# A nanobody against a PemK-like, MazF-like toxin

The surface covered by the binder was built around one strand of the target, where a tyrosine and a pair of lysines stood in a row. A loop ending in phenylalanine led into that strand, and the target's N-terminus and a second phenylalanine-bearing loop completed the site. The target was a PemK-like, MazF-like toxin of a type II toxin-antitoxin system from Lachnospiraceae, possibly one domain of the full protein.

Target sequence: MVSQGEIIKVEGIKNHLLVVSRDIINENEVCIVIPLSNNFSESVTHIKNSFSKDLLITEQLRYIDLNTRFYKKLGTLPLNEMQNIIDVIQGLFDIL

Starting nanobody sequence: QVQLQESGGGSVQAGGSLRLSCVASGSSFSAIDMDWYRQAPGKQRELVAGIRDRGRAQYGDFVKGRFTISRDNAKNTVYLQMDSLKPEDTAVYYCAATGRTEDGRYTEYWGHGTQVTVSS

Folding the sequences together gives this model.
């Protein structure tokens, strides 16, 4: 299975992906991810990371069924970066 | 330094079986994922089977239940049981292992390959 904070490459998907879902979801070989992309400018929701020069596009959440796709694990982000990323994602759904 | 050593290749007749082994060696190395790939002359390398650190296996579509991947984490060893072999399975078979490096990156290590030849 994949773990929260892992960067992965999934067959048939161009971008590298960051796993943002918790293990309670991931243990079924599914996950929720956000892409690393160079197609966007830095912003409040398009944020830097220690893995690559590409930005994390936090609003582009995607569900992936890994039972039907090959994937490779590429690395992990530090916990402090993951905490910030999750805070940004949570902010997308705030009700003010 | 991490090294991968494949073994168990050889020549068999169609319908026969082979069991490939791959041992990963190196000080303090523990593989996250281990995979088998193959490459026939003039073709691109293709995934045969992969096994994750929790033992879940994935197979290429062409396998169709004929191959079984397994691992022994205590020995850093991956196995590929190949049954009902066909001439189109003739290829060099490569072992690959994914390991952690410093700075949160993962690195993929490759073996030198072992020849499998299936005659009709």
């Amino acid at each position: 299975m994949v773990s929260q904070g892992e960067i992965i490459k999934v067959e048939g998907i161009k971008n590298h992906l960051l796993v943002v879902s918790r293990d309670i979801i991931n243990e079924n070989e599914v996950c929720i991810v956000i892409p690393l992309s160079n197609n966007f400018s830095e912003s409040v929701t398009h944020i830097k990371n220690s893995f690559s020069k590409d930005l994390l596009i936090t609003e582009q959440l995607r569900y992936i069924d890994l039972n039907t796709r090959f994937y490779k694990k590429l690395g992990t982000l530090p916990l402090n970066e993951m905490q910030n990323i999750i805070d940004v994602i949570q902010g997308l759904f705030d009700i003010l | 330094q991490v090294q991968l050593q494949e073994s168990g290749g050889g020549s068999v007749q169609a319908g026969g079986s082979l069991r490939l082994s791959c041992v990963a060696s190196g000080s303090s190395f523990s593989a996250i994922d281990m995979d088998w790939y193959r490459q026939a002359p003039g073709k691109q390398r293709e995934l045969v089977a992969g096994i994750r650190d929790r033992g879940r296996a994935q197979y290429g579509d062409f396998v169709k239940g004929r191959f079984t991947i397994s691992r022994d984490n205590a020995k850093n060893t991956v196995y590929l049981q190949m049954d009902s072999l066909k001439p189109e399975d003739t290829a060099v078979y490569y072992c690959a292992a994914t390991g952690r490096t410093e700075d949160g990156r993962y690195t993929e290590y490759w073996g030198h390959g072992t020849q499998v030849t299936v005659s009709s």

Residues are numbered sequentially along each chain, without an antibody numbering scheme. Every structure and outcome here came from computation, and none was measured. Each step made one substitution in the reference, meaning the best design so far, and only improvements were carried forward.

## Step 1: Y59A

The binder bearing Y59A was predicted to perform about like the reference. Y59, in CDR2, had no stable contact with the target, and alanine only grazed target F70. Binder E108 also came to rest against target K72. The ring apparently contributed little to the interface, but removing it brought no clear gain, so tyrosine stayed.

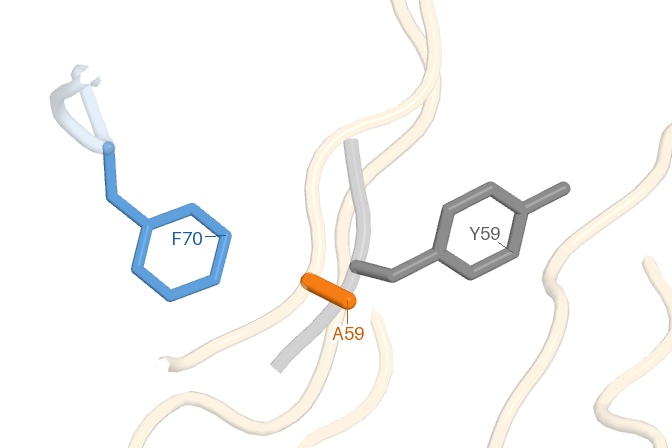
Y59A beside target F70, with the old side chain in gray, the new one in orange and target residues in blue. The close-ups each come from a single predicted structure, whose polar contacts are dashed; the text counts only contacts that most of the models share.

## Step 2: Y106N

The model suggested that Y106N left affinity higher than before. In CDR3, tyrosine had lain along the target strand from K73 to T76 and hydrogen-bonded to target E6. Asparagine covered only K73 and L74, but it kept the backbone-to-backbone hydrogen bond with L74 and added a bond to the K73 backbone.

Elsewhere, binder R100 formed a salt bridge with target E6, while binder R56 lost its packing against target N67. The small amide may have suited the strand's exposed backbone while leaving E6 free for a charged partner. This variant became the reference.

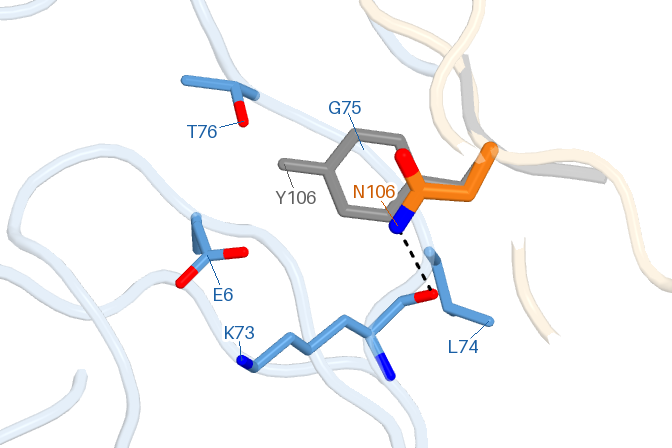
Y106N with target E6 and the strand from K73 to T76.

## Step 3: I32V

One would expect the I32V variant to bind much more weakly than the reference. I32, in CDR1, had rested against target K73, a lysine whose long hydrocarbon stem offers a nonpolar surface. With valine, the complex could not be placed reliably. Being one carbon shorter, valine may have fallen short of that stem, though no dependable structure was available to show it.

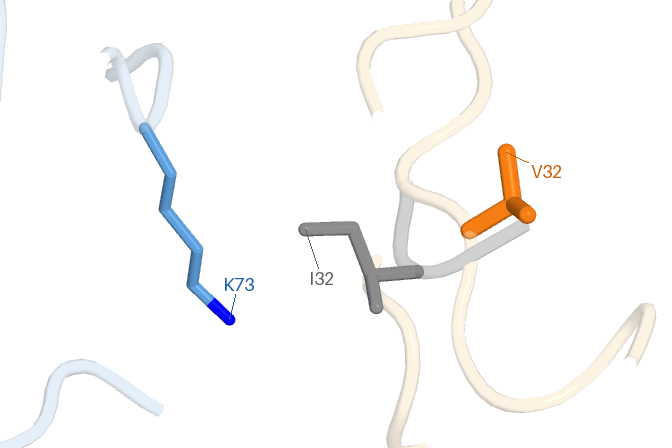
I32V near target K73, with the variant laid onto the earlier design's pose.

## Step 4: T98G

Carrying T98G, the binder was probably far weaker than the reference, according to the model. T98, in CDR3, made only glancing contact with target K73 in the reference, yet the glycine variant had no trustworthy binding arrangement. So small a contact did not explain the loss. Glycine's backbone freedom may have loosened the base of the loop.

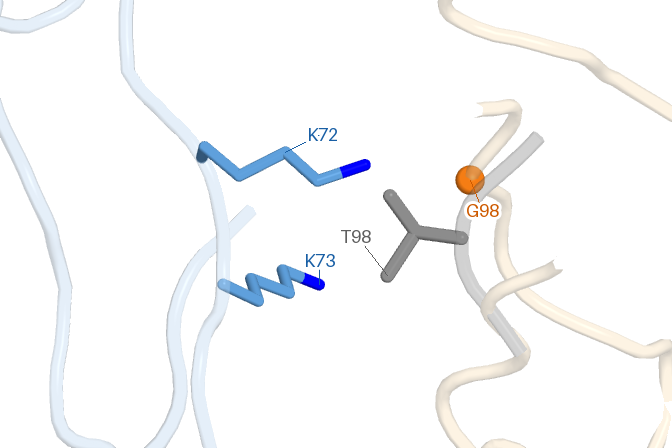
T98G beside target K72 and K73.

## Step 5: Q58N

In silico, the Q58N variant's affinity declined sharply relative to the reference. Q58, in CDR2, had hydrogen-bonded to the backbone of target L66 and R69 and leaned on F70. Asparagine offered the same amide on a shorter stem, and the model found no convincing way to seat the binder. The side chain plausibly needed more reach to engage this target loop.

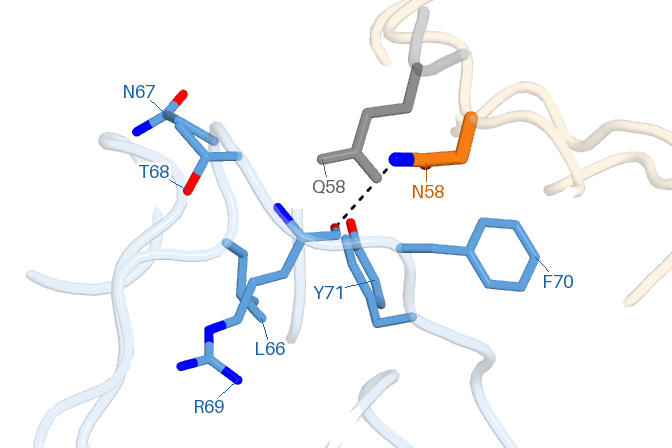
Q58N with the target segment from L66 to Y71.

## Step 6: N106D

The binder bearing N106D was predicted to underperform the reference by a wide margin. N106 had fitted against target K73 and L74 and bonded to their backbone, whereas the aspartate variant's placement was uncertain. Aspartate has nearly the same shape, but it is negatively charged and its side chain cannot donate a hydrogen bond, as both asparagine and tyrosine can. Either difference could have mattered against a strand backbone with target E6 nearby.

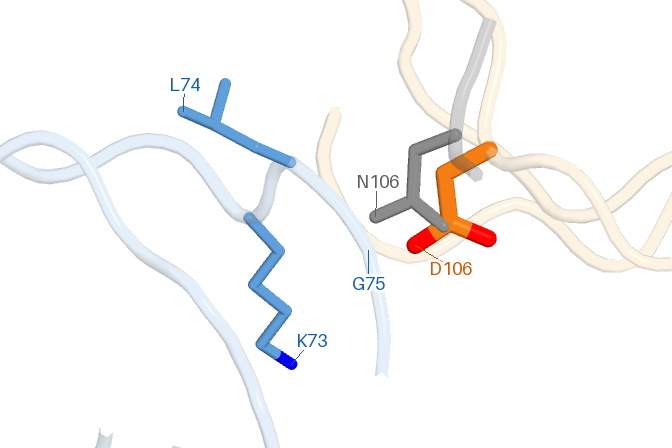
N106D near target K73, L74 and G75, with the variant laid onto the earlier design's pose.

## Step 7: Q58F

The model suggested that Q58F left affinity much higher than before. Phenylalanine gave up glutamine's two backbone hydrogen bonds and instead lay against target R69, F70 and Y71. Binder R56 also regained its packing with target N67 and lost that with E29.

A broad ring suits a patch of aromatic residues, and burying this surface was probably worth more than hydrogen bonds that water could also supply. The variant, now carrying Y106N and Q58F, became the reference.

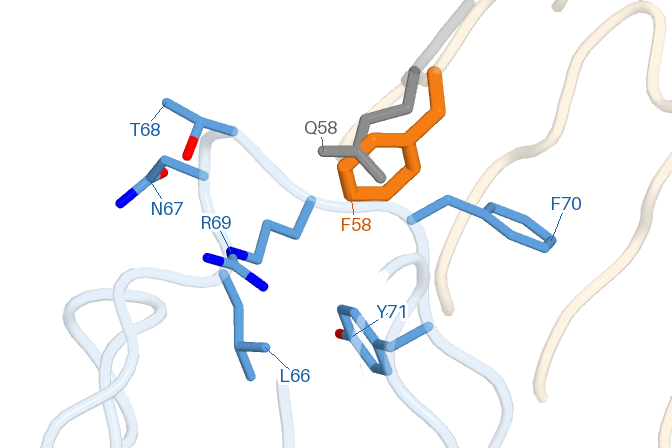
Q58F with the target segment from L66 to Y71, including R69 and F70.

## Step 8: T98I

One would expect the T98I variant to bind far less tightly than the reference. Isoleucine brushed target K73 just as threonine had, and the differences appeared among its neighbours. Binder I32 came away from K73, and binder R100 lost both its salt bridge with target E6 and its proximity to K73. Since glycine had also fared badly, threonine's modest size or its hydroxyl may have helped position the surrounding side chains.

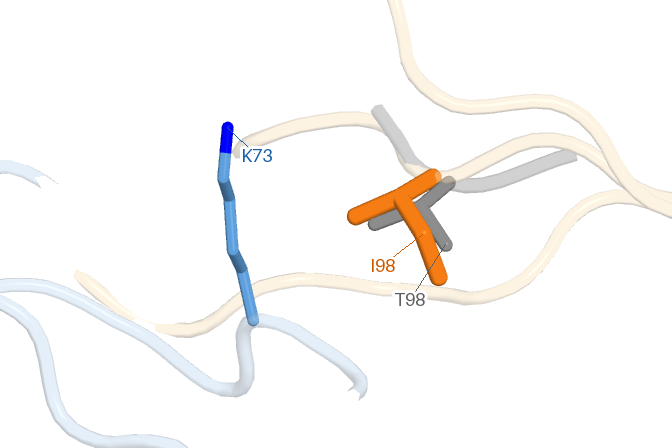
T98I beside target K73.

## Step 9: D53E

Carrying D53E, the binder was probably much weaker than the reference in the model's assessment. D53, in CDR2, had formed a salt bridge with target K73 and a hydrogen bond to the backbone of target M1. Glutamate made neither and scarcely reached K73, while binder D33 lost its own salt bridge and packing with that lysine. The charge was unchanged, so the extra methylene probably upset the spacing of the acids around K73.

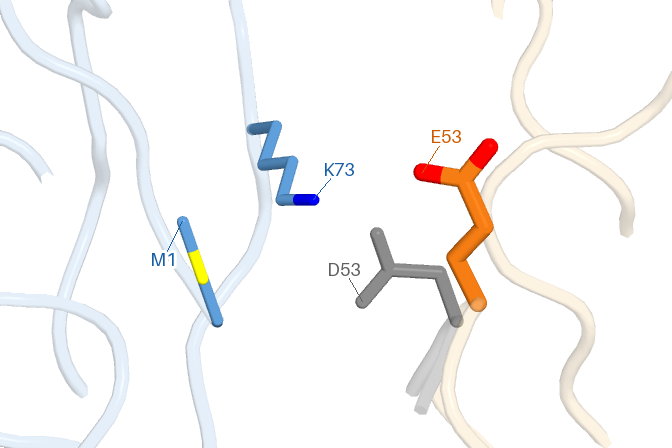
D53E with target M1 and K73.

## Step 10: R105Y

In silico, the R105Y variant's affinity declined relative to the reference. At this CDR3 position, arginine and tyrosine both rested on target F51 and hydrogen-bonded to its backbone, so the local contacts did not account for the result. Binder I32 did lose contact with target K73, which may have reflected a small shift in how the nanobody sat.

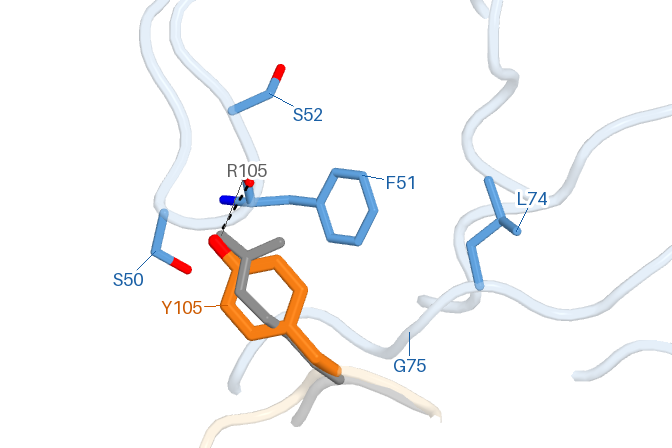
R105Y with target S50, F51, S52, L74 and G75.

## Step 11: R56I

The binder bearing R56I was predicted to fall far below the reference. R56, in CDR2, had lain against target N67, with the acidic target E29 nearby. With isoleucine, no credible arrangement of the complex emerged. A short, branched hydrocarbon probably suited this polar edge less well than a long, flexible side chain with a positive tip.

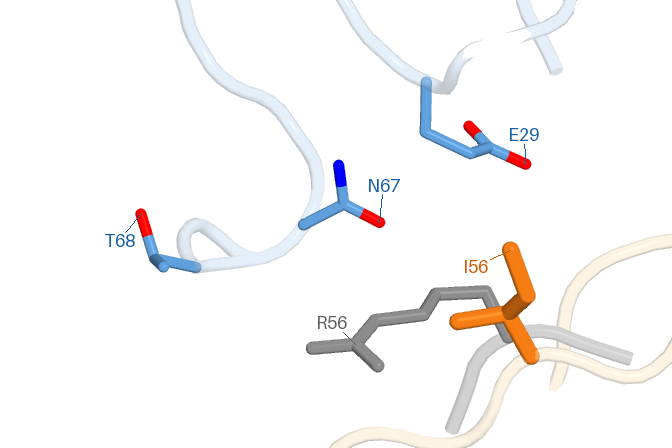
R56I near target E29, N67 and T68, with the variant laid onto the earlier design's pose.

## Step 12: I32F

The model suggested that I32F left affinity much lower than before. Unlike isoleucine, phenylalanine kept no consistent contact with target K73 or any other target residue. Binder Y37 lost its hydrogen bond to target K72, binder R52 left target F70, and binder R100 moved away from K73. A salt bridge from binder D35 to K72 appeared but did not compensate. The ring seemed to fit poorly enough to shift the surrounding interface.

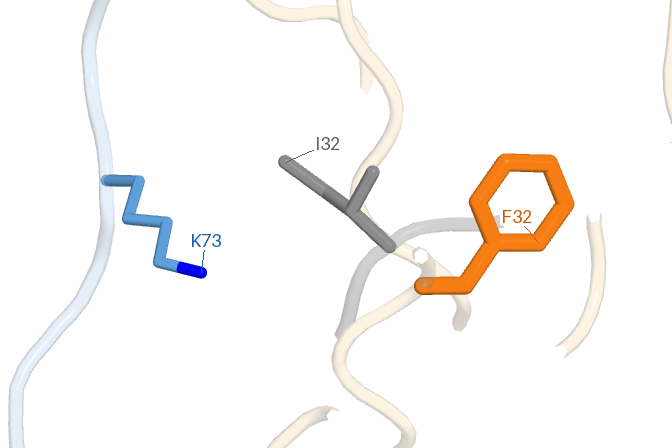
I32F beside target K73.

## Step 13: I32Y

One would expect the I32Y variant to bind much more weakly than the reference. Tyrosine likewise lost isoleucine's contact with target K73. Binder D35 and T98 gained a salt bridge and a hydrogen bond, respectively, with target K72, but binder Y37 lost its bond there and R100 again drew away from K73. With valine and both rings disfavored, position 32 appeared to need a particular size and shape, which hydrophobicity alone could not supply.

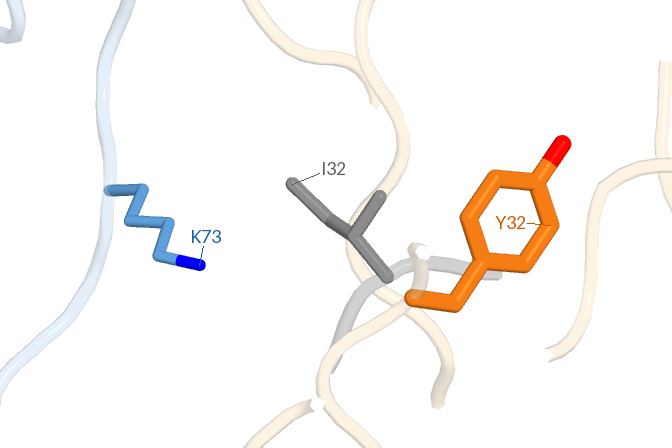
I32Y beside target K73.

## Step 14: R100I

Carrying R100I, the binder was probably far weaker than the reference, as modelled. R100, in CDR3, had paired with target E6 while sitting close to the like charge of target K73. Isoleucine made no lasting target contact, and binder I32 also slipped off K73. The salt bridge seemed to be worth more than any relief from charge repulsion.

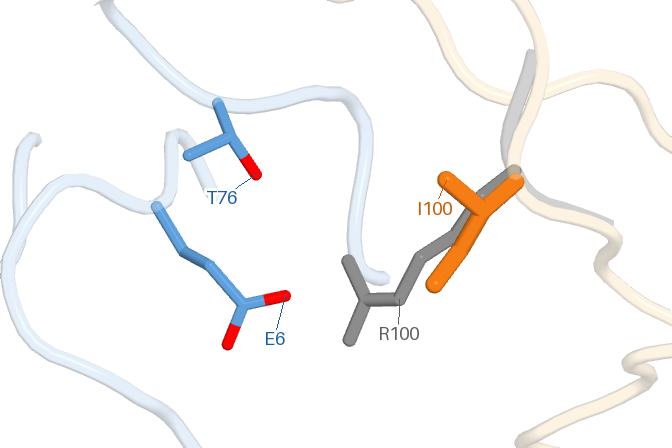
R100I with target E6 and T76.

## Step 15: F58S

In silico, the F58S variant's affinity declined steeply relative to the reference. Replacing the ring with serine removed the surface that had covered target R69, F70 and Y71, and the binder's position became uncertain. The series at position 58 was consistent with a need for reach and bulk: serine and asparagine fared badly, glutamine was intermediate, and phenylalanine did best.

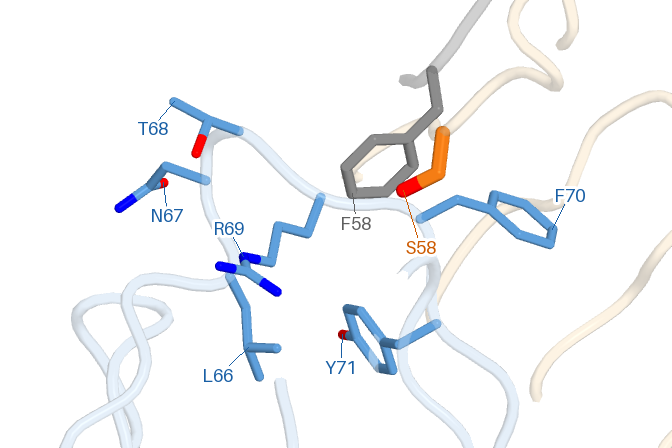
F58S with the target segment from L66 to Y71.

## Step 16: R52F

The binder bearing R52F was predicted to underperform the reference severely. R52, in CDR2, had stretched across target F70 and Y71 and hydrogen-bonded to the Y71 backbone. The phenylalanine variant could not be positioned with confidence. Although a ring suited the same aromatic patch from position 58, position 52 probably depended on arginine's combination of flexible packing and hydrogen-bond donation.

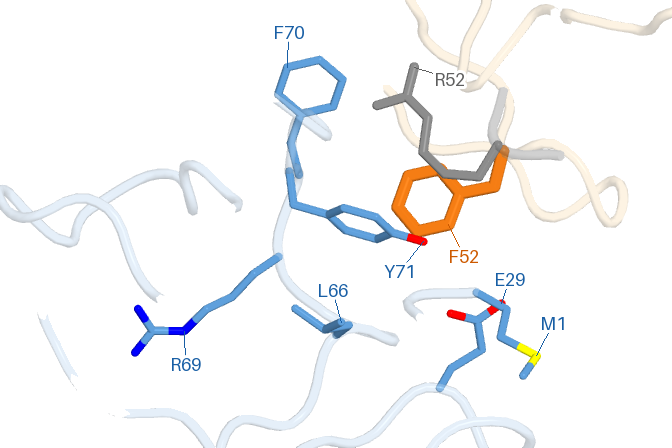
R52F near target F70 and Y71 and neighbouring residues, with the variant laid onto the earlier design's pose.

## Step 17: R56K

The model suggested that R56K left affinity higher than before. Lysine preserved arginine's packing against target N67 and added a hydrogen bond to that residue's backbone. It retained the long stem and positive charge that isoleucine had lacked, and its smaller tip may have approached the backbone more easily. This variant became the reference.

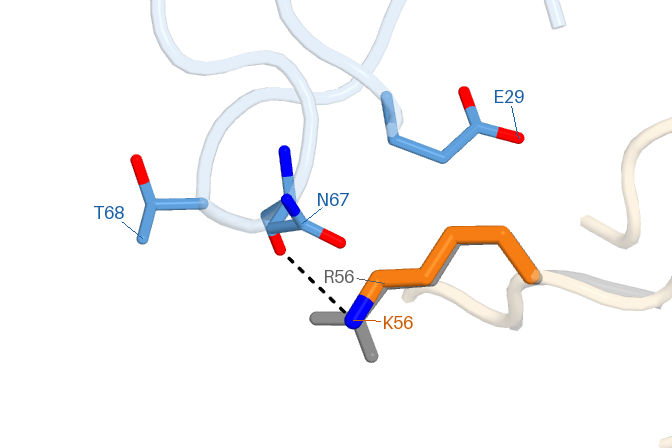
R56K with target E29, N67 and T68.

## The final design

The best design overall combined Y106N, Q58F and R56K. It was predicted to bind far better than the starting nanobody, and its interface was modelled with confidence.

Final nanobody sequence: QVQLQESGGGSVQAGGSLRLSCVASGSSFSAIDMDWYRQAPGKQRELVAGIRDRGKAFYGDFVKGRFTISRDNAKNTVYLQMDSLKPEDTAVYYCAATGRTEDGRNTEYWGHGTQVTVSS

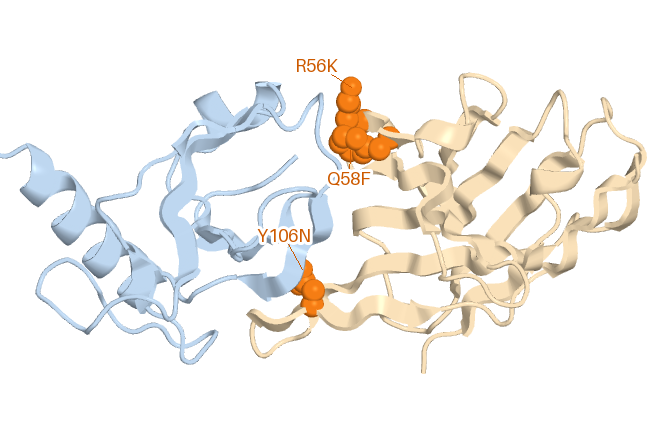
The whole final complex, with the target in pale blue, the binder in pale orange and the side chains that differ from the start as orange spheres.

## What the target wanted from a binder

The predictions favored a close fit around target K73, with binder isoleucine at 32 alongside it and aspartates at 33 and 53 pairing with its charge. Threonine at binder 98 appeared to support this arrangement. Target K72 was held by binder Y37 and E108, although neither these nor D33 was varied.

At target R69, F70 and Y71, the predictions favored phenylalanine at binder 58 and arginine at 52, with lysine at 56 reaching the backbone of target N67. In CDR3, they favored arginine at 100 for target E6, arginine at 105 for target F51, and a small neutral amide at 106 along the strand backbone.

The changes to avoid, by the same predictions, were valine or an aromatic ring at 32, glycine or isoleucine at 98, a longer acid at 53, short polar side chains at 58 and aspartate at 106. Replacing the positive charge at 52, 56, 100 or 105 with an aliphatic or aromatic group was also disfavored in each case tried. Across the site, side-chain length and shape seemed to matter as much as chemical class.